# Shaping a nanobody against a cytochrome c domain protein

The target is a cytochrome c domain-containing protein from Pseudoxanthomonas winnipegensis: MVSDRAGVRASAMAPPPSGGGVGAQTPSSSSRSARHRMPGVLAFLLLASPAVGASGQAADTVPFTAQQSAQGARVYAQHCAACHGQQLEGFSGPVLAGPAFYGRDMGVPLHATFQYMARDMPVGRPGSLRREDYAALMALILEKNGYPAGDVTLDYDTALHADAPLYFHRP

The starting binder is a 113-residue nanobody: DVQLQASGGGSVQAGGSLRLSCVASQNISRFSLMGWYRQVPGSQRERVALIMGSVTDYAGSVEGRFTISRDNAKNSIYLQMNNLKPEDSAVYYCRAVSGRNYWGQGTQVTVSS

The predicted pose of the binder on its target:
């Protein structure tokens, strides 16, 4: 089989048996209970250590702005849509957003996809776009996959090293 | 349409090596992503290694010990596994993406201490 031009008719193969459980950890303030009386000690430092949760939710956030995503949309229309579809749905190139994109359990880090895009895309002119345009394209992909926009720009070097998983967020 | 056949699993002693192979029924140059995943009974399937064009990526637990590679002429990807540890014991699955996700049948790797 040669080209997968229409991609959209393909029934996705069911993934192998999944343990699918996403460990959403709610931070809980458990630091409140256990202060018992200490007899007369000038305890040098009674540190109520805040529970610092290194949570996967913090690792899932990626900085980018809505303006970056809008710039990404313009760059995408000019250089990417012919292969990847007008709505990132895939055509001759793979899907870039939506339910047929990566699941969280696939463990694809953002930097791996960004490096591939920045080095090898567009096909025929690999690596030919400006650095800010590659970052803007990643911002578009993030926004179309349900990542929240914010006030901090995603720069090229941050994207090259970002360990956050890249996946479609169900609404 | 696309079939992936994984092979090369087996039993080895800790510290040993194995090489897994995954042969596709079609030209693999068309896949944007291929990779290896593994699953221990009772656990979720986890990423081991990915290859996207010339970019490779590894799970932290295998980095430095495992190497993913691709041979387009043979329509194959490989996983060279060195310095194997008992915690590497799992069923290993290959995966390919081209608009759709394709999975191979697993191949068992068993590492005894």
């Amino acid at each position: 089989m040669v080209s997968d031009r229409a991609g959209v008719r393909a029934s996705a193969m069911a993934p192998p048996p999944s343990g699918g459980g996403v460990g959403a950890q709610t931070p809980s303030s458990s630091s409140r209970s256990a202060r018992h009386r200490m007899p007369g000690v000038l305890a040098f430092l009674l540190l109520a250590s805040p529970a610092v949760g290194a949570s996967g939710q913090a690792a899932d956030t990626v900085p980018f702005t809505a303006q970056q995503s809008a710039q990404g949309a313009r760059v995408y229309a000019q250089h990417c849509a012919a292969c990847h579809g007008q709505q990132l749905e895939g055509f001759s190139g793979p899907v870039l957003a939506g339910p047929a994109f990566y699941g969280r359990d696939m463990g694809v880090p953002l930097h791996a996809t960004f490096q591939y895009m920045a080095r090898d895309m567009p096909v025929g002119r690999p690596g030919s776009l400006r650095r800010e345009d590659y970052a803007a394209l990643m911002a578009l992909i993030l926004e179309k996959n349900g990542y929240p926009a914010g006030d901090v720009t995603l720069d090229y070097d941050t994207a090259l090293h970002a360990d956050a998983p890249l996946y479609f967020h169900r609404p | 349409d696309v079939q992936l056949q994984a092979s090369g699993g087996g039993s080895v002693q800790a510290g040993g090596s194995l090489r897994l192979s995954c042969v596709a029924s079609q030209n693999i140059s068309r896949f944007s992503l291929m990779g290896w995943y593994r699953q221990v009974p009772g656990s979720q399937r986890e990423r081991v290694a990915l290859i996207m064009g010339s970019v490779t990526d590894y799970a932290g637990s295998v980095e430095g010990r495992f190497t993913i590679s691709r041979d387009n002429a043979k329509n194959s990807i490989y996983l060279q596994m060195n310095n194997l540890k008992p915690e590497d014991s799992a069923v290993y699955y290959c995966r390919a993406v081209s608009g759709r996700n394709y999975w191979g049948q697993g191949t068992q790797v068993t590492v005894s201490s």

The site combines target loop residues between Pro94 and Pro109 with helical ones, including Met106, His111, Tyr116, Arg119 and Asp120. Numbering runs sequentially along each chain, without an antibody scheme. Every structure and effect on binding here is computed rather than measured. Each candidate is built on, and compared with, the best design so far, called the reference.

## Asp57→Leu

Binder Asp57, in CDR2, rests against target Pro109 and hydrogen-bonds to target His111. Should we worry that leucine might wreck binding?

Result: Yes, binding is predicted to worsen. Leucine keeps the proline contact but cannot hydrogen-bond to the histidine, a likely cause. The binder also shifts, losing packing against target Met106 and Val108.

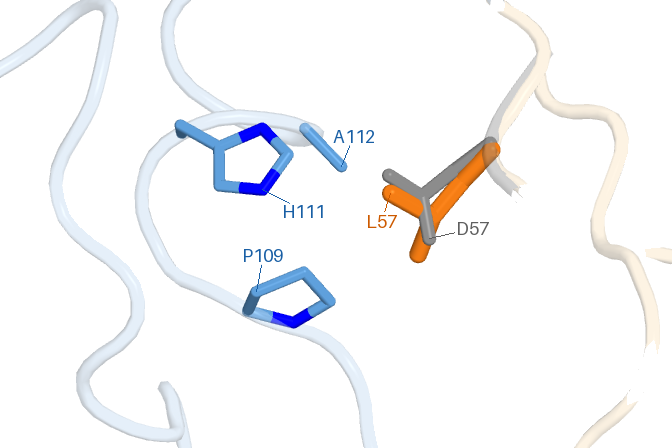
Asp57→Leu near target Pro109, His111 and Ala112 (blue), with the old side chain gray, the new one orange and the old binder laid onto the new pose. Each close-up shows one of several predicted models, with close polar atoms joined by dashes; the description keeps to bonds found in a majority of the models.

## Gly99→Asn

Binder Gly99, in CDR3, has no steady contact with the target. Is binding diminished with asparagine here?

Result: No; predicted binding is enhanced, and this becomes the reference. Asn99 only grazes target Val95 and Ala100, but the binder resettles and its Leu33 meets target Val108. The benefit may therefore be indirect.

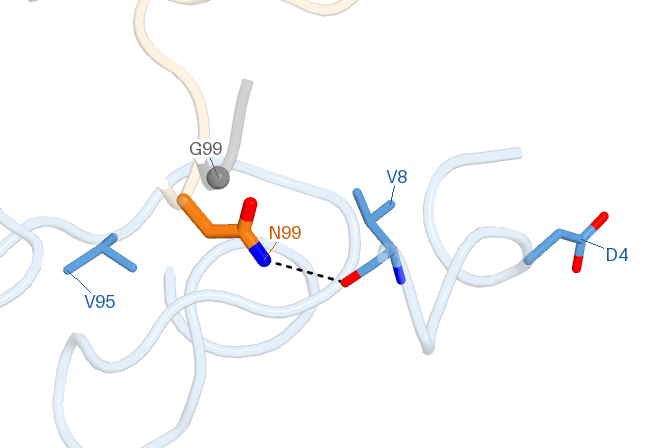
Gly99→Asn, with target Asp4, Val8 and Val95.

## Ser54→Asp

In the reference, CDR2's Ser54 hydrogen-bonds to target Arg119 and Asp120, also engaging the latter through its backbone. Does aspartate weaken or strengthen the association?

Result: It weakens it, in the prediction. The hydrogen bonds vanish, leaving a faint touch on target Arg119. A nearby arginine makes an acid look attractive, but target Asp120 probably repels it.

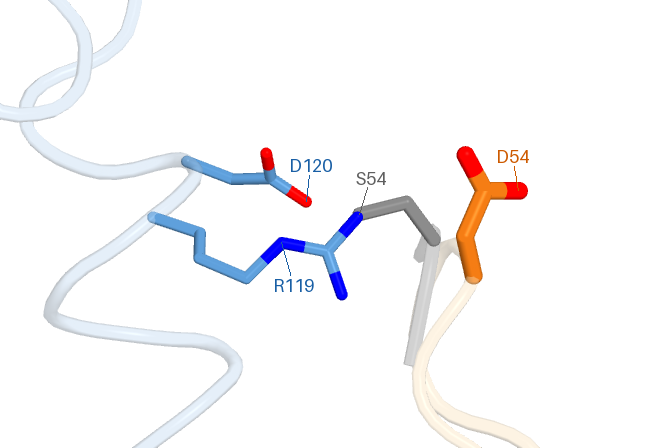
Ser54→Asp, with target Arg119 and Asp120.

## Arg100→Tyr

Binder Arg100, in CDR3, has no consistent partner on the target. Should trading its charge for an aromatic ring worry us?

Result: No, it seems to leave predicted binding alone, and the reference stays. Tyrosine finds no partner either, which may explain the indifference, although the pose moves and binder Met52 leaves target Thr113.

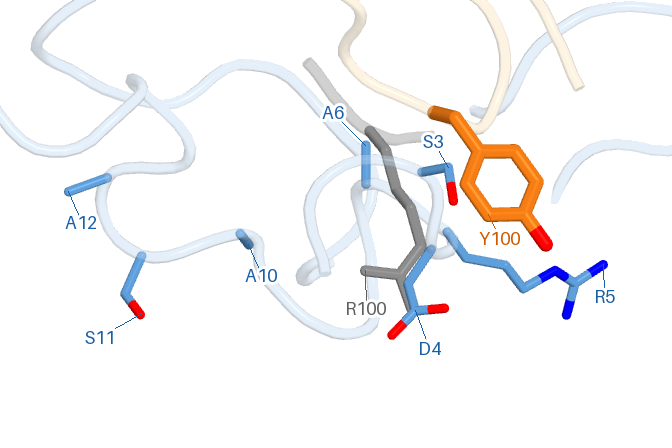
Arg100→Tyr, with target residues including Asp4, Arg5 and Ser11.

## Gly53→Asp

Binder Gly53, in CDR2, just brushes target Tyr116 and Asp120. Is binding diminished in the aspartate variant?

Result: Yes, predicted binding is greatly diminished, and no reliable pose emerges. Plausibly there is little room for a side chain here, especially a negative one beside target Asp120.

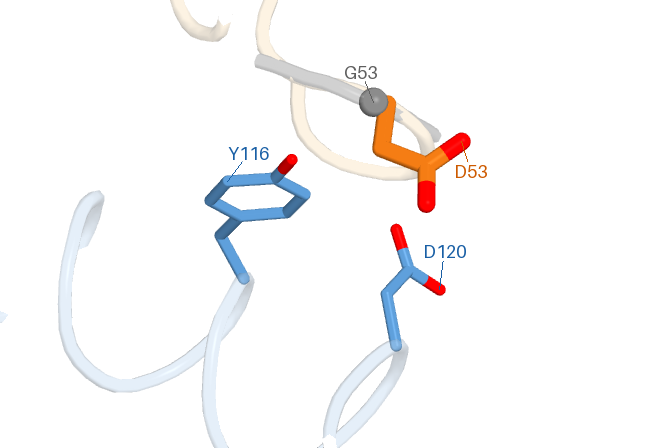
Gly53→Asp laid onto the earlier pose, with target Tyr116 and Asp120.

## Met52→Phe/Asn99→Ser

CDR2's Met52 lies against target Ala112, Thr113 and Tyr116, while binder Asn99 grazes target Val95 and Ala100. Does this pair weaken or strengthen the association?

Result: It sharply weakens the modelled association. Phenylalanine keeps methionine's partners and serine still brushes target Ala100, but the shifted binder loses its Asp57 bond to target His111 and its Leu33 contact with target Val108. A rigid ring may displace its neighbours, though we cannot separate the mutations.

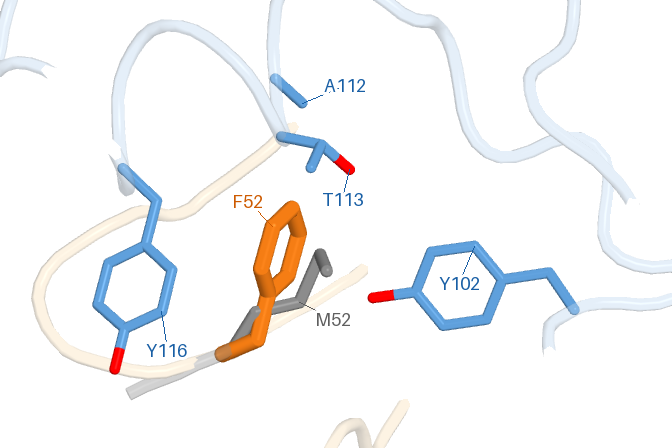
Met52→Phe, the old binder laid onto the new pose, with target Tyr102, Ala112, Thr113 and Tyr116.

## Ser54→Leu

Return to binder Ser54 and its hydrogen bonds with target Arg119 and Asp120. Is there reason to fear leucine here?

Result: Yes, binding is predicted to worsen greatly, and the binder cannot be placed with confidence. Leucine has no hydroxyl and probably pushes nonpolar bulk against charged groups.

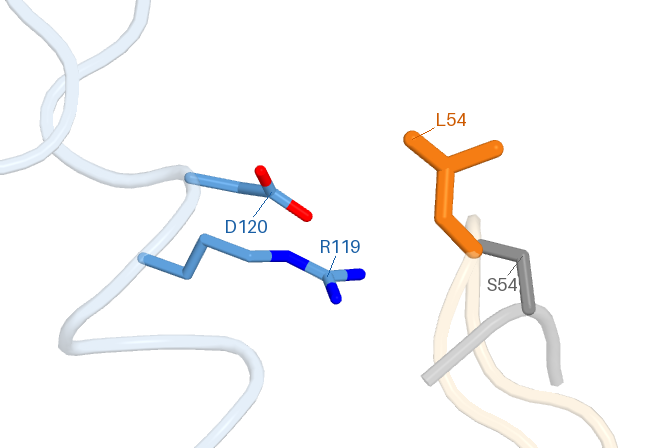
Ser54→Leu, with target Arg119 and Asp120.

## Ser54→Pro

Recall that binder Ser54 reaches target Asp120 through both side chain and backbone. Is binding diminished with proline?

Result: Yes, computed binding is severely diminished, again without a dependable pose. Proline lacks both the hydroxyl and a backbone amide hydrogen, and it constrains the loop. Any of these could matter.

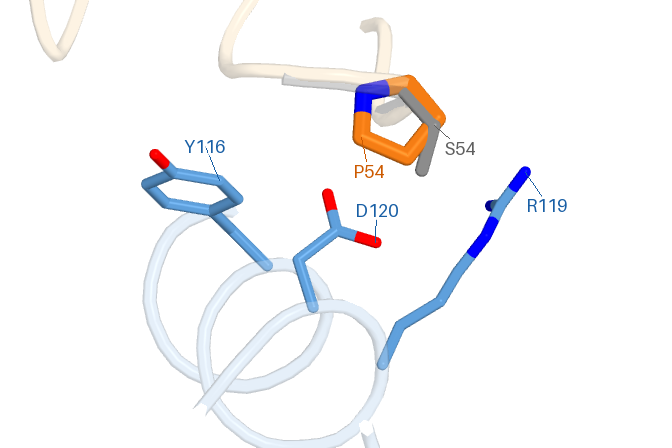
Ser54→Pro laid onto the earlier pose, with target Tyr116, Arg119 and Asp120.

## Met52→Tyr/Ser98→Met

Binder Met52 contacts target Ala112, Thr113 and Tyr116, and CDR3's Ser98 skims target Pro94 and Val95. Does enlarging both weaken or strengthen the association?

Result: It is predicted to weaken it greatly. Tyrosine leaves target Thr113 but hydrogen-bonds to the backbone of target Ala112, while methionine only skims serine's old partners. Binder Phe31 gains contacts with target Tyr116, Met121 and Val123, as binder Ser32 and Leu33 lose target Pro94 and Val108, respectively. These exchanges do not clearly explain the drop, although a ring at position 52 is again a suspect.

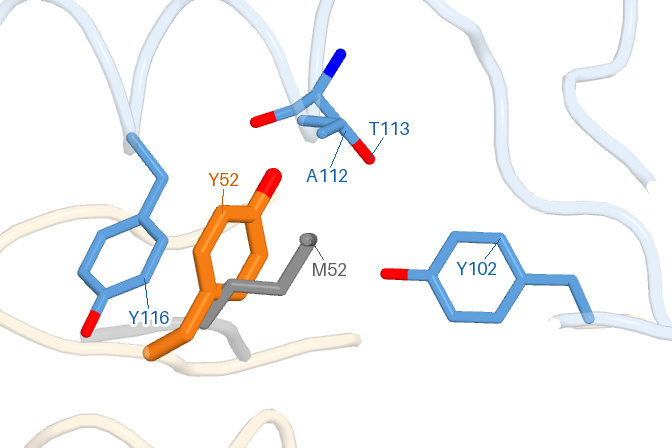
Met52→Tyr, with target Tyr102, Ala112, Thr113 and Tyr116.

## Asp57→Asn/Asn101→Val

Binder Asp57 sits against target Pro109 and Ala112 and bonds to target His111. CDR3's Asn101 scarcely reaches target Met106. Should we be nervous about changing both?

Result: Yes, binding is expected to worsen. Valine now packs against target Met106, and asparagine keeps aspartate's packing, but the histidine bond disappears. Losing the charge may be responsible, though this candidate does not isolate it.

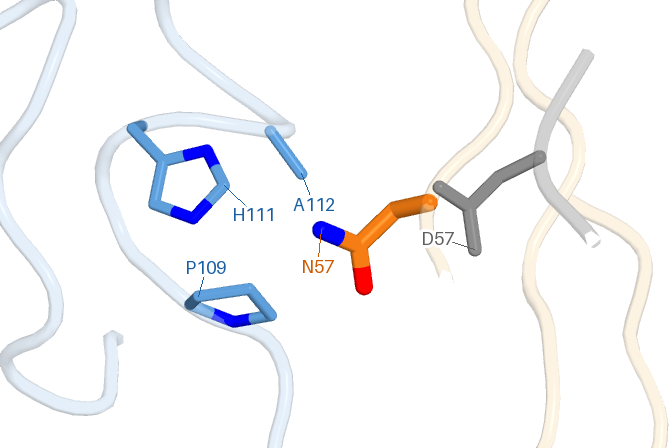
Asp57→Asn, with target Pro109, His111 and Ala112.

## Ile28→Val/Tyr102→Pro

Neither binder Ile28, in CDR1, nor binder Tyr102, in CDR3, steadily touches the target. Is binding diminished in this double variant?

Result: No; modelled binding is enhanced, and both mutations enter the reference. Neither new residue makes steady contact. Instead the pose shifts, and binder Phe31 settles against target Pro94, Met121 and Val123, while binder Ser32 leaves target Pro94 and binder Met52 leaves target Ala112. The loops may be reshaped, but neither mutation can claim the credit alone.

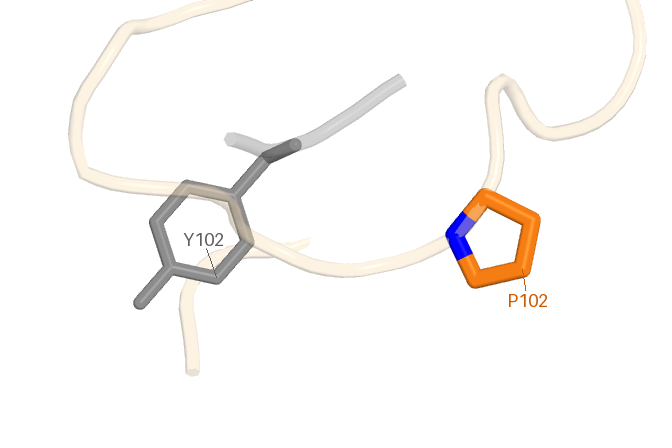
Tyr102→Pro, the old binder laid onto the new pose, with no target residue close enough to draw.

## Asp57→Gln

Binder Asp57 still hydrogen-bonds to target His111. Does the longer, neutral glutamine weaken or strengthen the association?

Result: It weakens the predicted association. Glutamine and binder Arg47 now lean on target Pro109, but the histidine bond is gone. Leucine, asparagine and glutamine all lose it, suggesting that a short carboxylate suits this spot.

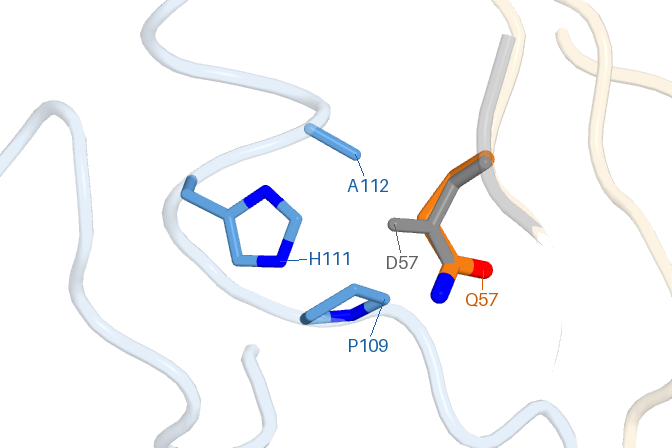
Asp57→Gln, with target Pro109, His111 and Ala112.

## Arg100→Val

In the current reference, binder Arg100 rests on target Ala100. Need we worry that valine will spoil binding?

Result: No, predicted binding stays about the same, and the reference stands. Valine keeps that contact, so the charge seems dispensable. Binder Asn99 also settles onto target Ala100, while binder Arg95 leaves target Met106.

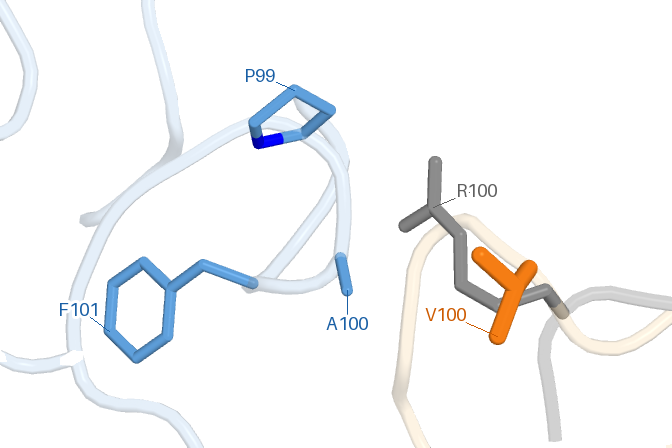
Arg100→Val, with target Pro99, Ala100 and Phe101.

## Ser32→Thr

Binder Ser32, in CDR1, now has no lasting contact with the target. Is binding diminished with threonine?

Result: No, computed binding is essentially unchanged, and serine stays. Threonine makes no lasting contact either, so its extra methyl group probably has little to disturb.

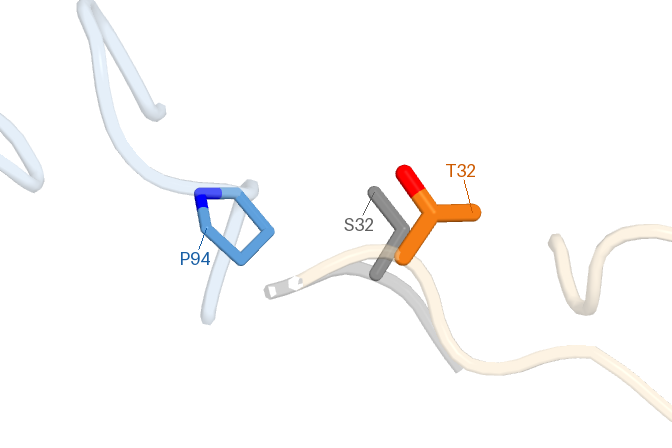
Ser32→Thr, with target Pro94.

## Ser98→Phe

Binder Ser98, in CDR3, has no steady partner in this reference. Does phenylalanine weaken or strengthen the association?

Result: It strengthens the predicted association, and this becomes the reference. The ring nestles against target Pro94, Val95, Phe101 and Tyr102, probably burying nonpolar surface that serine cannot cover. As the pose adjusts, binder Leu33 trades target Val108 for Tyr116, binder Met52 gains target Val108 and Ala112, and binder Phe31 releases target Met121 and Val123.

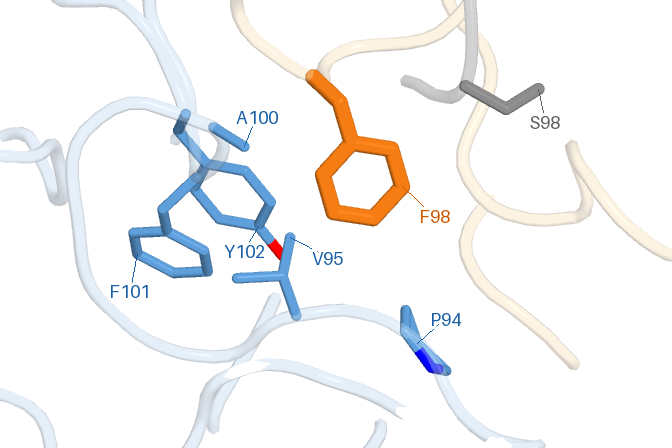
Ser98→Phe, the old binder laid onto the new pose, with target Pro94, Val95, Ala100, Phe101 and Tyr102.

## Ser32→Asn

Binder Ser32 now lightly touches target Tyr116. Should asparagine here concern us?

Result: Yes, binding is predicted to worsen. Asparagine finds no steady partner, binder Leu33 loses target Tyr116, and binder Met52 loses target Val108 and Ala112. It may unsettle nearby packing; the tolerated threonine keeps a hydroxyl and belongs to a different reference.

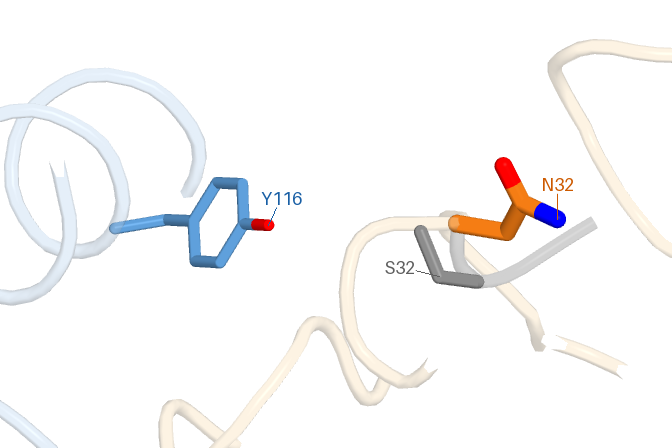
Ser32→Asn, with target Tyr116.

## Thr56→Leu

Binder Thr56 lies in CDR2 without consistently meeting the target. Is binding diminished in the leucine variant?

Result: No, predicted binding holds roughly level, and the reference is kept. Leucine makes no steady contact either. Binder Arg95 and Val97 lose target Met106 and Val108, respectively, at no evident cost.

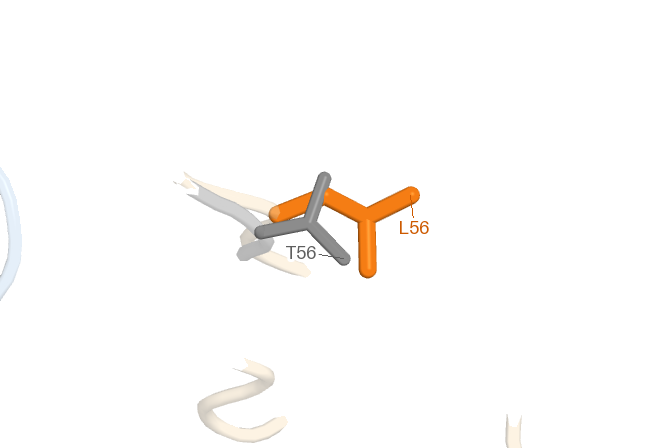
Thr56→Leu, with no target residue close enough to draw.

## What this target wants

The best design carries Ile28→Val/Ser98→Phe/Gly99→Asn/Tyr102→Pro. Its interface is confidently modelled, and it is predicted to bind far better than the start.

Its sequence is: DVQLQASGGGSVQAGGSLRLSCVASQNVSRFSLMGWYRQVPGSQRERVALIMGSVTDYAGSVEGRFTISRDNAKNSIYLQMNNLKPEDSAVYYCRAVFNRNPWGQGTQVTVSS

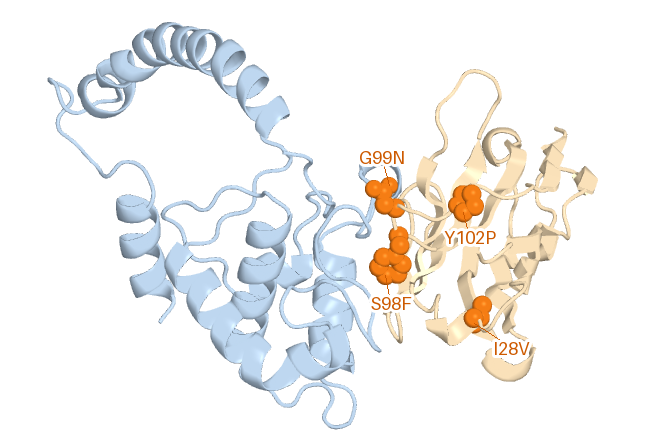
The final complex, target pale blue and binder pale orange, with side chains that differ from the start as orange spheres.

In CDR3, the predictions favor an aromatic ring at position 98 against the target's nonpolar loop patch. They also favor asparagine at 99, which in the final complex hydrogen-bonds to the backbone of target Pro99 and pairs backbone to backbone with target Phe101. Binder Val28 and Pro102 are supported only as a pair.

Around target Met106, Gly107 and Val108, binder Tyr37, Leu50, Arg95, Val97 and Trp103 supply packing, while binder Tyr37 and Arg47 bond to the target backbone. Binder Leu33 and Val55 flank target Tyr116. None of these is tested by mutation.

In CDR2, the predictions favor glycine at 53, serine at 54 for target Arg119 and Asp120, aspartate at 57 for target His111 and, less certainly, flexible methionine at 52. Binder positions 56 and 100 tolerate the changes tried. The predictions argue against asparagine at 32, acids at 53 or 54, leucine or proline at 54, neutral replacements at 57 and, tentatively, aromatic rings at 52.